A tyrosine on one helix of the target, a DUF4760 domain-containing protein, sits amid hydrophobic side chains from a 66-residue helical minibinder. All structures here are modeled, so every effect on binding is a prediction rather than a measurement.

Target sequence: MEKETWALLGAAAAVAAPLIFNTVKEAVWETKKRKREERHIVIQLIFLLDNYISQCEFLSYNEGIYDPQLEYKVTAYEKPDLRLSSIKGDFKYLDADLLYRLHSIDSKRAQVISELSNLDDSYFEDAPDCTGYYAKRQELYAKHGLYVINLSEDICRKFKIKHVSWDGGFNPATSIREQLTQIRASRSRAKLRSMERYAKRVAEKQRKLIQS

Starting binder: MTKEEALQKDFMQQFHALKELFAKVAEAKKSGDKDALLKAYDEFDEKKNEINAEFSKDYLEAKASE

Backbone model:
């Protein structure tokens, strides 16, 4: 009875050990496959994010396009496009948090478009130049570009990928931050000029009252 | 690379080439010299207008050739 029990335990171990080893081997193989596929998608994604950031940088600097036939400013480039559909690979391998953050780019772009479409008439008072509108558009796309830059940097850090294109002095983050500073400084200068015009009108009225 | 992407890249390249003007603005801010800062901003605005005018011309020419 104890001999037979010991023999049964030995036989069970001899059958179970290969099954456990093969199960572990298959789990390791599946994990390696998932990591390879995710990294393949992420590399492509970094290039698409770089292009998207370049589009945001352009929008943060461009002031609209004066069309002499229309005698009016038009927008050459309505919105940035991430073009996720161009990625080769199965997105089921992509981390769910990363996928959520990628979809947040579209949501935040929609917020920019919505905010621009809801601007009141004061942003268009100097038509056809529409300086107020384009200054606001530049600011919103600059902030949006910085959001996407932060996401791109997080991805590169997580996957240990170095942004070679940014090492050579072309840093879109620095460029966009400087443009935000310039936009804000320009707004301050315009306010100062408006106050100076008002002060001149007041002084002119006072001069006329004294002369009468 | 599309025509539009090439035009956008050239546009941004011209702004990137204004490194000395960006440095001028930064120096004027640091010093607190209000007149120097306004002058640097006016010079930047002048270059900005030139770059935007050139882009508008190039964009409209490219569109007309389609």
């Amino acid at each position: 009875m104890e001999k037979e029990t010991w023999a049964l335990l030995g036989a069970a171990a001899a059958v179970a050990a290969p099954l456990i080893f093969n199960t572990v081997k298959e789990a390791v193989w599946e994990t390696k496959k998932r990591k390879r596929e995710e990294r393949h998608i992420v590399i492509q994604l970094i290039f698409l994010l770089d292009n998207y950031i370049s589009q945001c940088e352009f929008l943060s600097y461009n002031e609209g396009i004066y069309d002499p036939q229309l005698e009016y400013k038009v927008t050459a480039y309505e919105k940035p496009d991430l073009r996720l559909s161009s990625i080769k690979g199965d997105f089921k391998y992509l981390d769910a948090d990363l996928l959520y953050r990628l979809h947040s780019i579209d949501s935040k772009r929609a917020q920019v478009i919505s905010e621009l479409s809801n601007l009141d008439d004061s942003y268009f008072e100097d038509a056809p130049d529409c300086t107020g509108y384009y200054a606001k558009r530049q600011e919103l796309y600059a902030k949006h570009g910085l959001y996407v830059i932060n996401l791109s940097e997080d991805i590169c850090r997580k996957f240990k990928i170095k942004h070679v294109s940014w090492d050579g002095g072309f840093n879109p983050a620095t460029s966009i931050r400087e443009q935000l500073t310039q936009i804000r400084a320009s707004r301050s200068r315009a306010k100062l000029r408006s106050m100076e015009r008002y002060a001149k009108r007041v002084a002119e009225k006072q001069r006329k009252l004294i002369q009468s | 690379m599309t025509k539009e992407e090439a035009l956008q890249k050239d546009f941004m390249q011209q702004f990137h080439a204004l490194k000395e003007l960006f440095a001028k603005v930064a120096e004027a801010k640091k010093s607190g010299d209000k007149d120097a800062l306004l002058k640097a901003y006016d010079e930047f605005d002048e270059k900005k207008n030139e770059i935007n005018a050139e882009f508008s011309k190039d964009y409209l020419e490219a569109k007309a050739s389609e």

That tyrosine, Tyr61, and its neighbor Phe58 meet the binder's first helix, while the second helix reaches from target Arg189 to Ile65. Each mutant carries substitutions in the parent, the best binder so far.

What happens on changing phenylalanine 22 to lysine, where the first helix rests against target Glu178?

Result: Predicted affinity rises, and this mutant becomes the parent. Lys22 forms a salt bridge with Glu178, whose negative charge probably suits an amine better than a nonpolar ring.

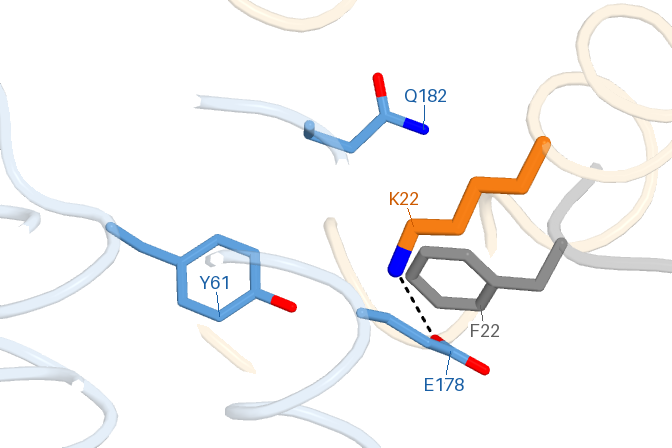
Phenylalanine 22 (gray) to lysine (orange), with target Tyr61, Glu178 and Gln182 in blue. Throughout, dashed lines are the polar contacts of just the one model drawn; the text counts only contacts that most of the models share.

Near the start of that helix, Glu4 touches target Tyr77. Does shortening glutamate 4 to aspartate matter?

Result: The mutant ranks about level, and the parent stays. Asp4 keeps the contact and adds a hydrogen bond to Tyr77, which may merely replace one with water.

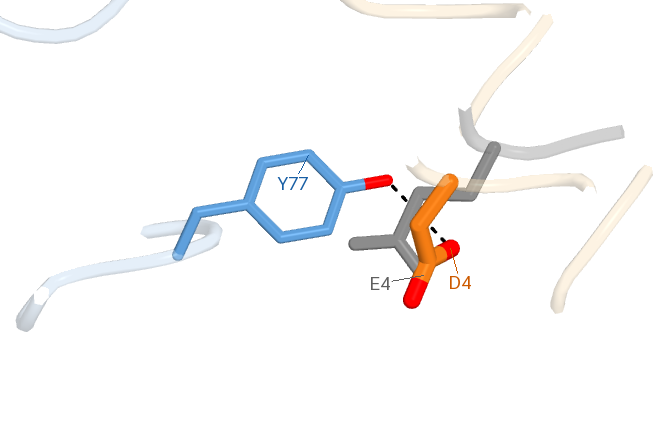
Glutamate 4 to aspartate, beside target Tyr77.

How about glutamine 8 to phenylalanine together with histidine 16 to glutamine? On the first helix, Gln8 lies against target Phe58 and Tyr77, while His16 hydrogen-bonds to target Glu57 and touches Phe170.

Result: The calculation strongly disfavors the pair. Phe8 keeps the same partners, but Gln16 has no lasting contact, and binder Phe11 loses target Asn62. This mutant alone cannot divide the blame.

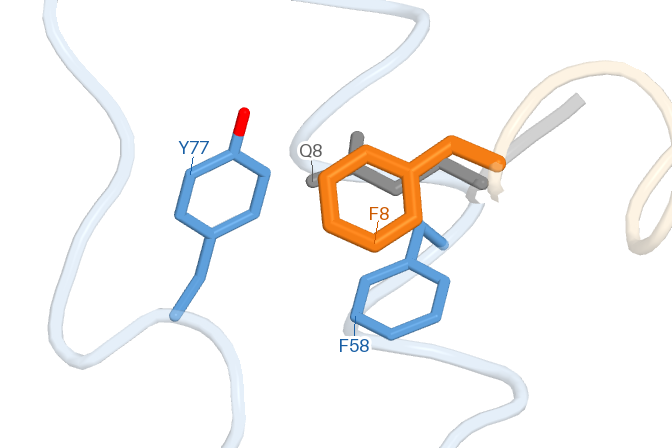
Glutamine 8 to phenylalanine, with target Phe58 and Tyr77.

On the second helix, Phe55 meets target Phe58, Ile65 and Tyr77. What comes of changing phenylalanine 55 to tyrosine?

Result: Predicted affinity is about unchanged, so the parent stands. The ring still meets Phe58 and Ile65, although binder positions 4, 8 and 55 all lose Tyr77, suggesting that Tyr77 is the less important partner.

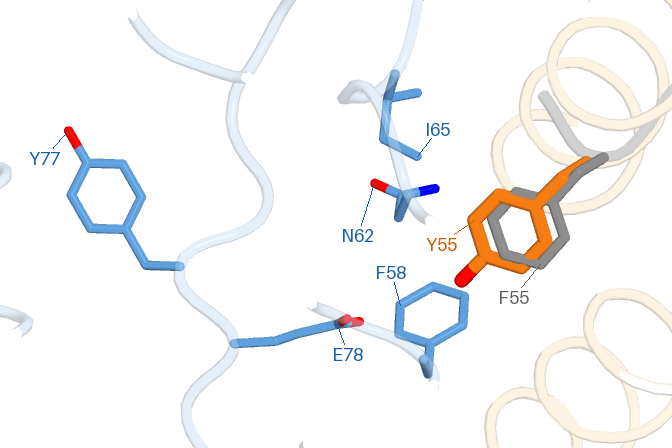
Phenylalanine 55 to tyrosine, among target Phe58, Ile65, Tyr77 and Glu78.

Asn52, a turn away, packs against target Glu63 and hydrogen-bonds to it. How does asparagine 52 to lysine fare?

Result: It ranks far lower. Lys52 makes a salt bridge with Glu63, but the binder shifts, losing contacts with target Asn62, Ala185 and Leu192. The longer side chain probably cannot pair with Glu63 at the original spacing.

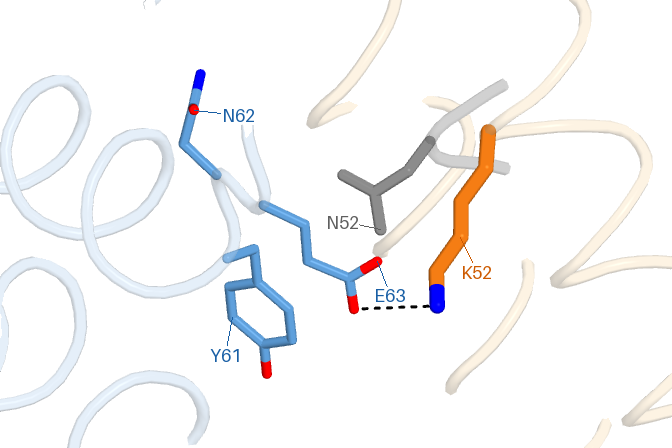
Asparagine 52 to lysine, near target Tyr61, Asn62 and Glu63.

What about serine 56 to isoleucine? This second-helix serine touches target Ile65 and hydrogen-bonds to the backbone of Tyr66.

Result: The substitution is predicted to weaken binding greatly, and the binder cannot be placed reliably. Isoleucine lacks the hydroxyl and may be too bulky so near the target backbone.

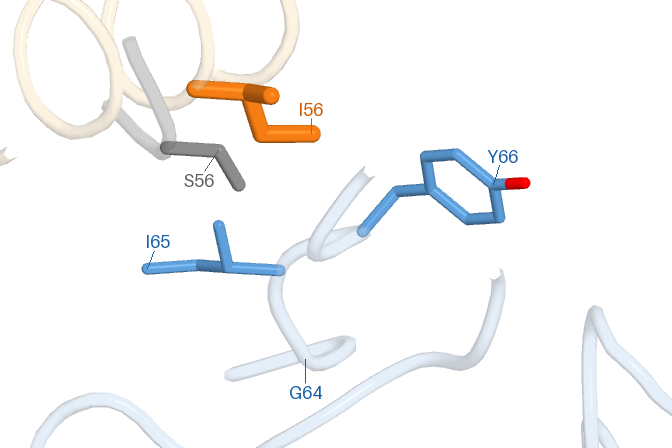
Serine 56 to isoleucine, beside target Gly64, Ile65 and Tyr66.

What does glutamine 8 to phenylalanine do alone, at its contact with target Phe58 and Tyr77?

Result: The mutant ranks lower. Phe8 retains those partners, but binder Glu4 loses Tyr77, perhaps because the rigid ring fits awkwardly. The larger drop in the earlier pair suggests that replacing binder His16 carries its own cost.

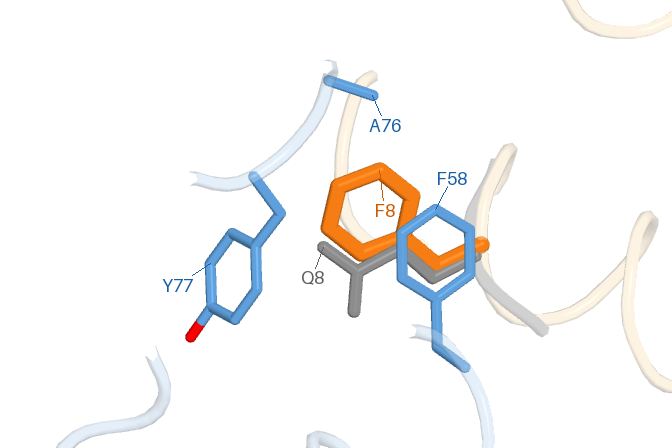
Glutamine 8 to phenylalanine, with target Phe58, Ala76 and Tyr77.

Midway along the second helix, Asp45 forms a salt bridge with target Arg189. What follows from aspartate 45 to tyrosine?

Result: Predicted affinity falls sharply. Tyr45 lies against Arg189, and binder Asp42 takes up the salt bridge. The ring may suit this charged patch poorly, though the contacts do not explain so large a loss.

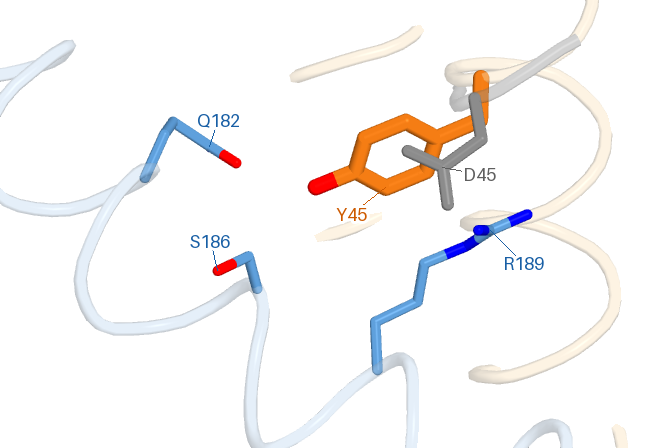
Aspartate 45 to tyrosine, near target Gln182, Ser186 and Arg189.

How does the second helix respond to phenylalanine 55 to isoleucine plus leucine 60 to histidine? Phe55 contacts target Phe58, Ile65 and Tyr77, and Leu60 contacts target Ile65 and Asp67.

Result: This mutant ranks far lower, with no dependable model of the complex. Either substitution could disturb the hydrophobic cover over Ile65, and their effects cannot be separated.

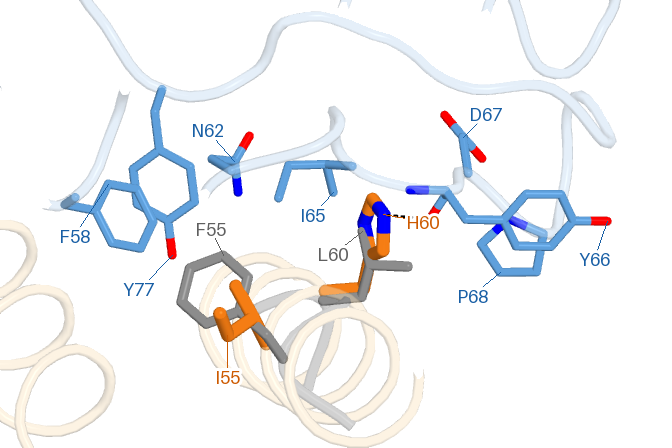
Phenylalanine 55 to isoleucine and leucine 60 to histidine, around target Phe58, Ile65, Asp67 and Tyr77.

Back beside target Phe58 and Tyr77, what is the effect of glutamine 8 to methionine?

Result: The calculation shows no clear preference, and the parent keeps Gln8. Methionine touches the same rings, so length and flexibility may count for more here than the amide does.

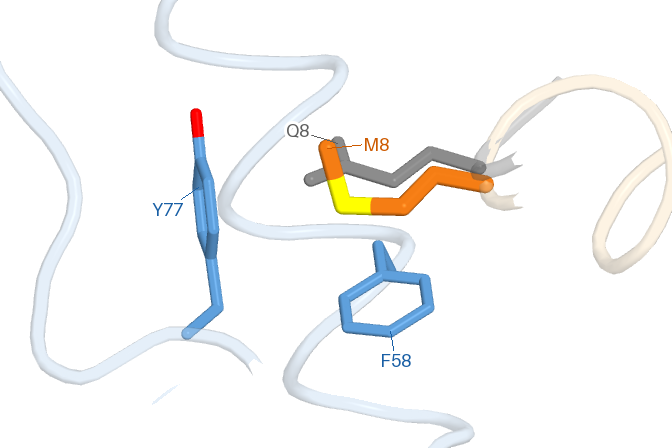
Glutamine 8 to methionine, with target Phe58 and Tyr77.

Tyr41, on the second helix, leans on target Ala185 and Arg189. Where does tyrosine 41 to arginine rank?

Result: Far below the parent. Arg41 finds no stable partner, and the binder moves, losing contacts with target Asn62, Leu192 and Arg193 while its Glu5 gains a salt bridge to target Arg83. Lost ring packing and repulsion from Arg189 are plausible causes.

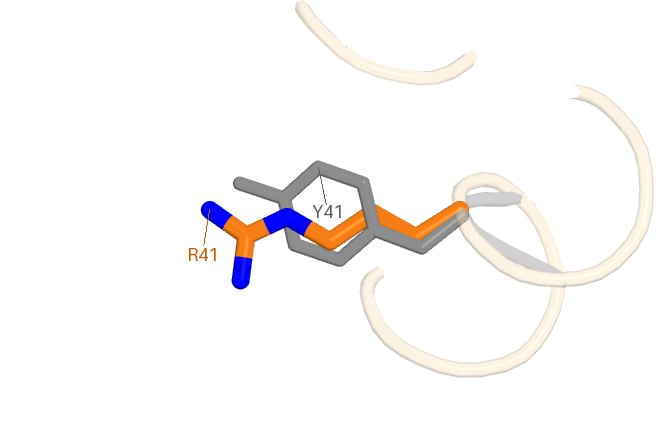
Tyrosine 41 to arginine, with the old binder laid onto the new pose and no target residue near enough to draw.

What if histidine 16 to arginine accompanies aspartate 45 to glutamine? His16 engages target Glu57 and Phe170, and Asp45 pairs with target Arg189.

Result: Together they are expected to reduce affinity greatly. Arg16 forms a salt bridge with Glu57 and still touches Phe170, but Gln45 makes no consistent contact, and binder Lys48 loses its packing against target Glu63. Losing the acid may matter, but neither substitution is tested alone.

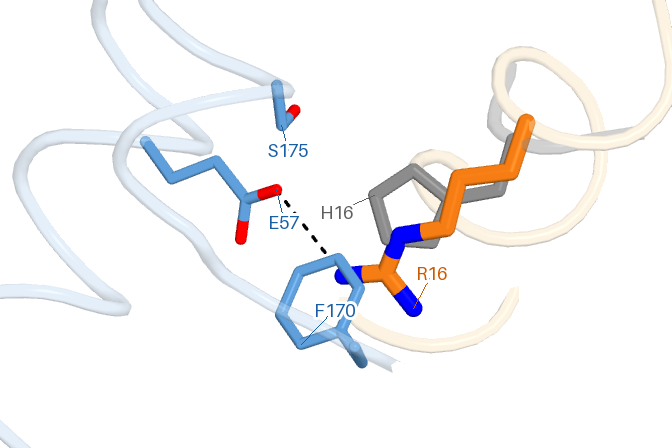
Histidine 16 to arginine, among target Glu57, Phe170 and Ser175.

Phe44 of the second helix rests on target Gln182. What does enlarging phenylalanine 44 to tryptophan do?

Result: It is predicted to strengthen binding and is carried forward. Trp44 still rests on Gln182, binder Leu38 gains contact with target Arg189, and binder Asn52 moves its hydrogen bond to the backbone of target Glu63. The broader ring may seat the helix more snugly.

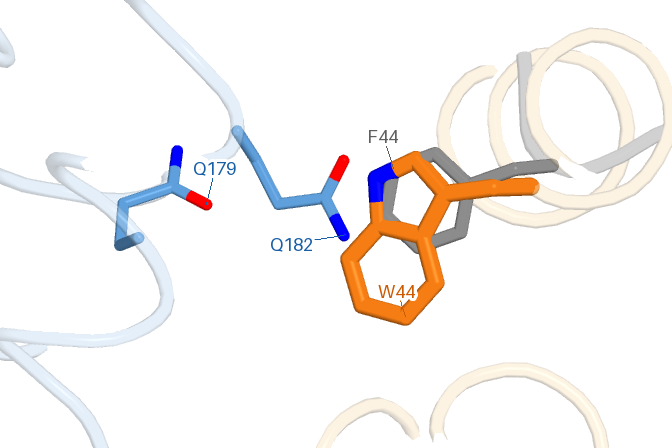
Phenylalanine 44 to tryptophan, beside target Gln179 and Gln182.

And methionine 12 to phenylalanine, where the first helix meets target Glu57, Phe58 and Tyr61?

Result: Predicted affinity falls steeply, and the binder's position becomes uncertain. Flexible methionine probably fits a space that a rigid ring cannot.

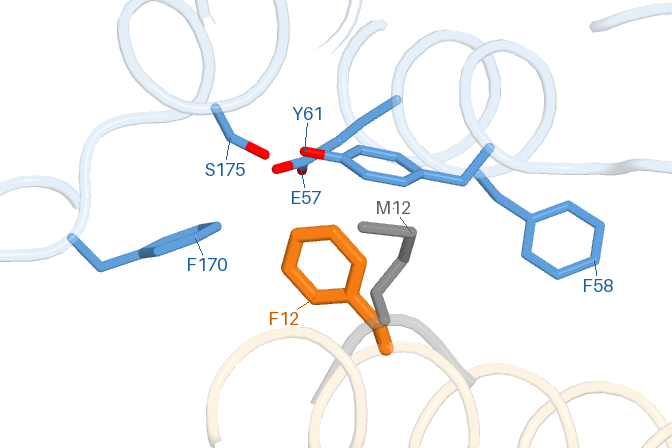
Methionine 12 to phenylalanine, among target Glu57, Phe58, Tyr61 and Phe170.

Next door, binder Phe11 contacts target Phe58, Tyr61 and Asn62. How does phenylalanine 11 to aspartate compare?

Result: It is heavily disfavored by the calculation, which finds no convincing bound arrangement. The likely cost is trading aromatic packing for a charge in largely nonpolar surroundings.

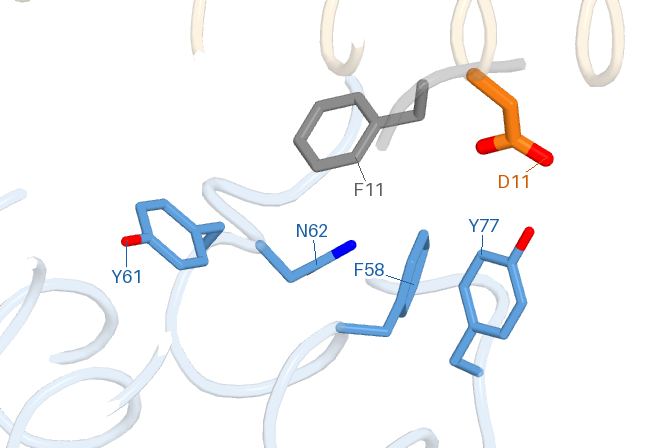
Phenylalanine 11 to aspartate, with target Phe58, Tyr61 and Asn62.

Binder Ser56 still sits against target Ile65. What happens with a flexible replacement, serine 56 to methionine?

Result: The mutant ranks far lower and has no trustworthy placement. With branched and unbranched replacements both disfavored, this position seems to need smallness, a hydroxyl, or both.

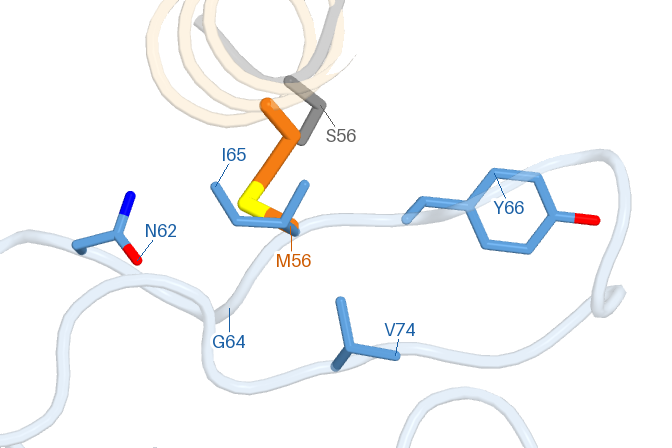
Serine 56 to methionine, laid onto the parent's pose near target Gly64, Ile65 and Tyr66.

In the current parent, Gln8 touches target Phe58. What comes of trimming glutamine 8 to serine?

Result: A large drop in affinity is predicted, and the modeled complex is too uncertain to read. Serine may be too short to reach Phe58 as glutamine and methionine do.

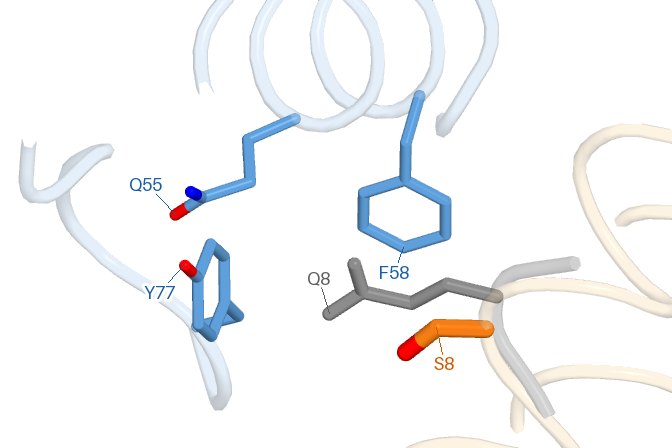
Glutamine 8 to serine, laid onto the parent's pose near target Gln55, Phe58 and Tyr77.

What about lysine 29 to leucine combined with phenylalanine 55 to tyrosine? Lys29, late in the first helix, only grazes target Thr181, while Phe55 lies against target Phe58 and Ile65.

Result: The pair ranks higher and is kept. Leu29 packs against target Arg184 and Ala185, and Tyr55 adds a hydrogen bond to target Glu78 while retaining its packing. Binder Lys22 gains hydrogen bonds to target Tyr61 and, through its backbone, Gln182. Meanwhile, binder Asp45 loses its salt bridge, and binder Glu4 leaves target Tyr77 and lies near the like-charged Glu78. Tyr55 alone is neutral in an earlier parent, which points toward the leucine's packing without proving it.

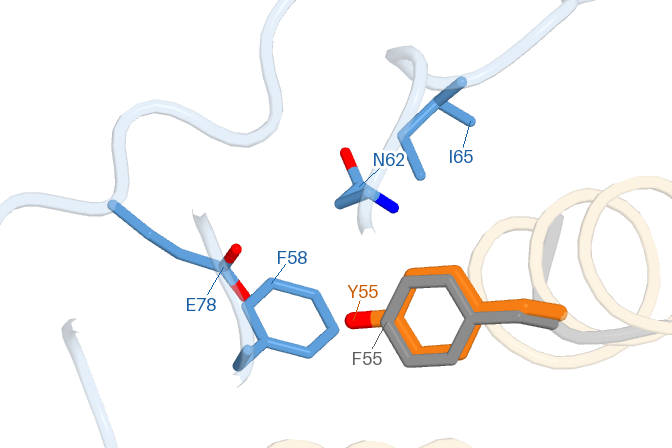
Phenylalanine 55 to tyrosine, among target Phe58, Ile65 and Glu78.

The best design overall carries Lys22, Leu29, Trp44 and Tyr55, and ranks far higher than the start.

Final binder: MTKEEALQKDFMQQFHALKELKAKVAEALKSGDKDALLKAYDEWDEKKNEINAEYSKDYLEAKASE

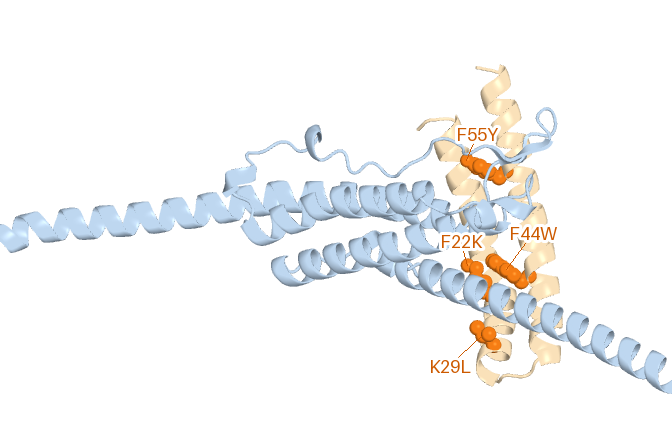
The final complex, with the target pale blue, the binder pale orange and side chains that differ from the start as orange spheres.

Against this target, the predictions favor a binder that covers target Phe58 and Tyr61 with aromatic Phe11 and Phe15, flexible Met12, and a long, pliable glutamine or methionine at position 8, with binder His16 meeting target Glu57 nearby. Around target Ile65 they favor an aromatic ring at binder position 55, small Ser56, and packing from Tyr59 and Leu60, while binder Lys48 and Asn52 engage target Glu63.

Along the target helix from Glu178 to Arg193, the favored binder offers a positive charge at 22, broad rings at 41 and 44, acids at 42 and 45, and probably a hydrophobic residue at 29. The predictions argue against bulk at binder position 56, rings at 8, 12 or 45, a very short side chain at 8, an acid at 11, and long basic residues at 41 or 52, even where a new salt bridge forms.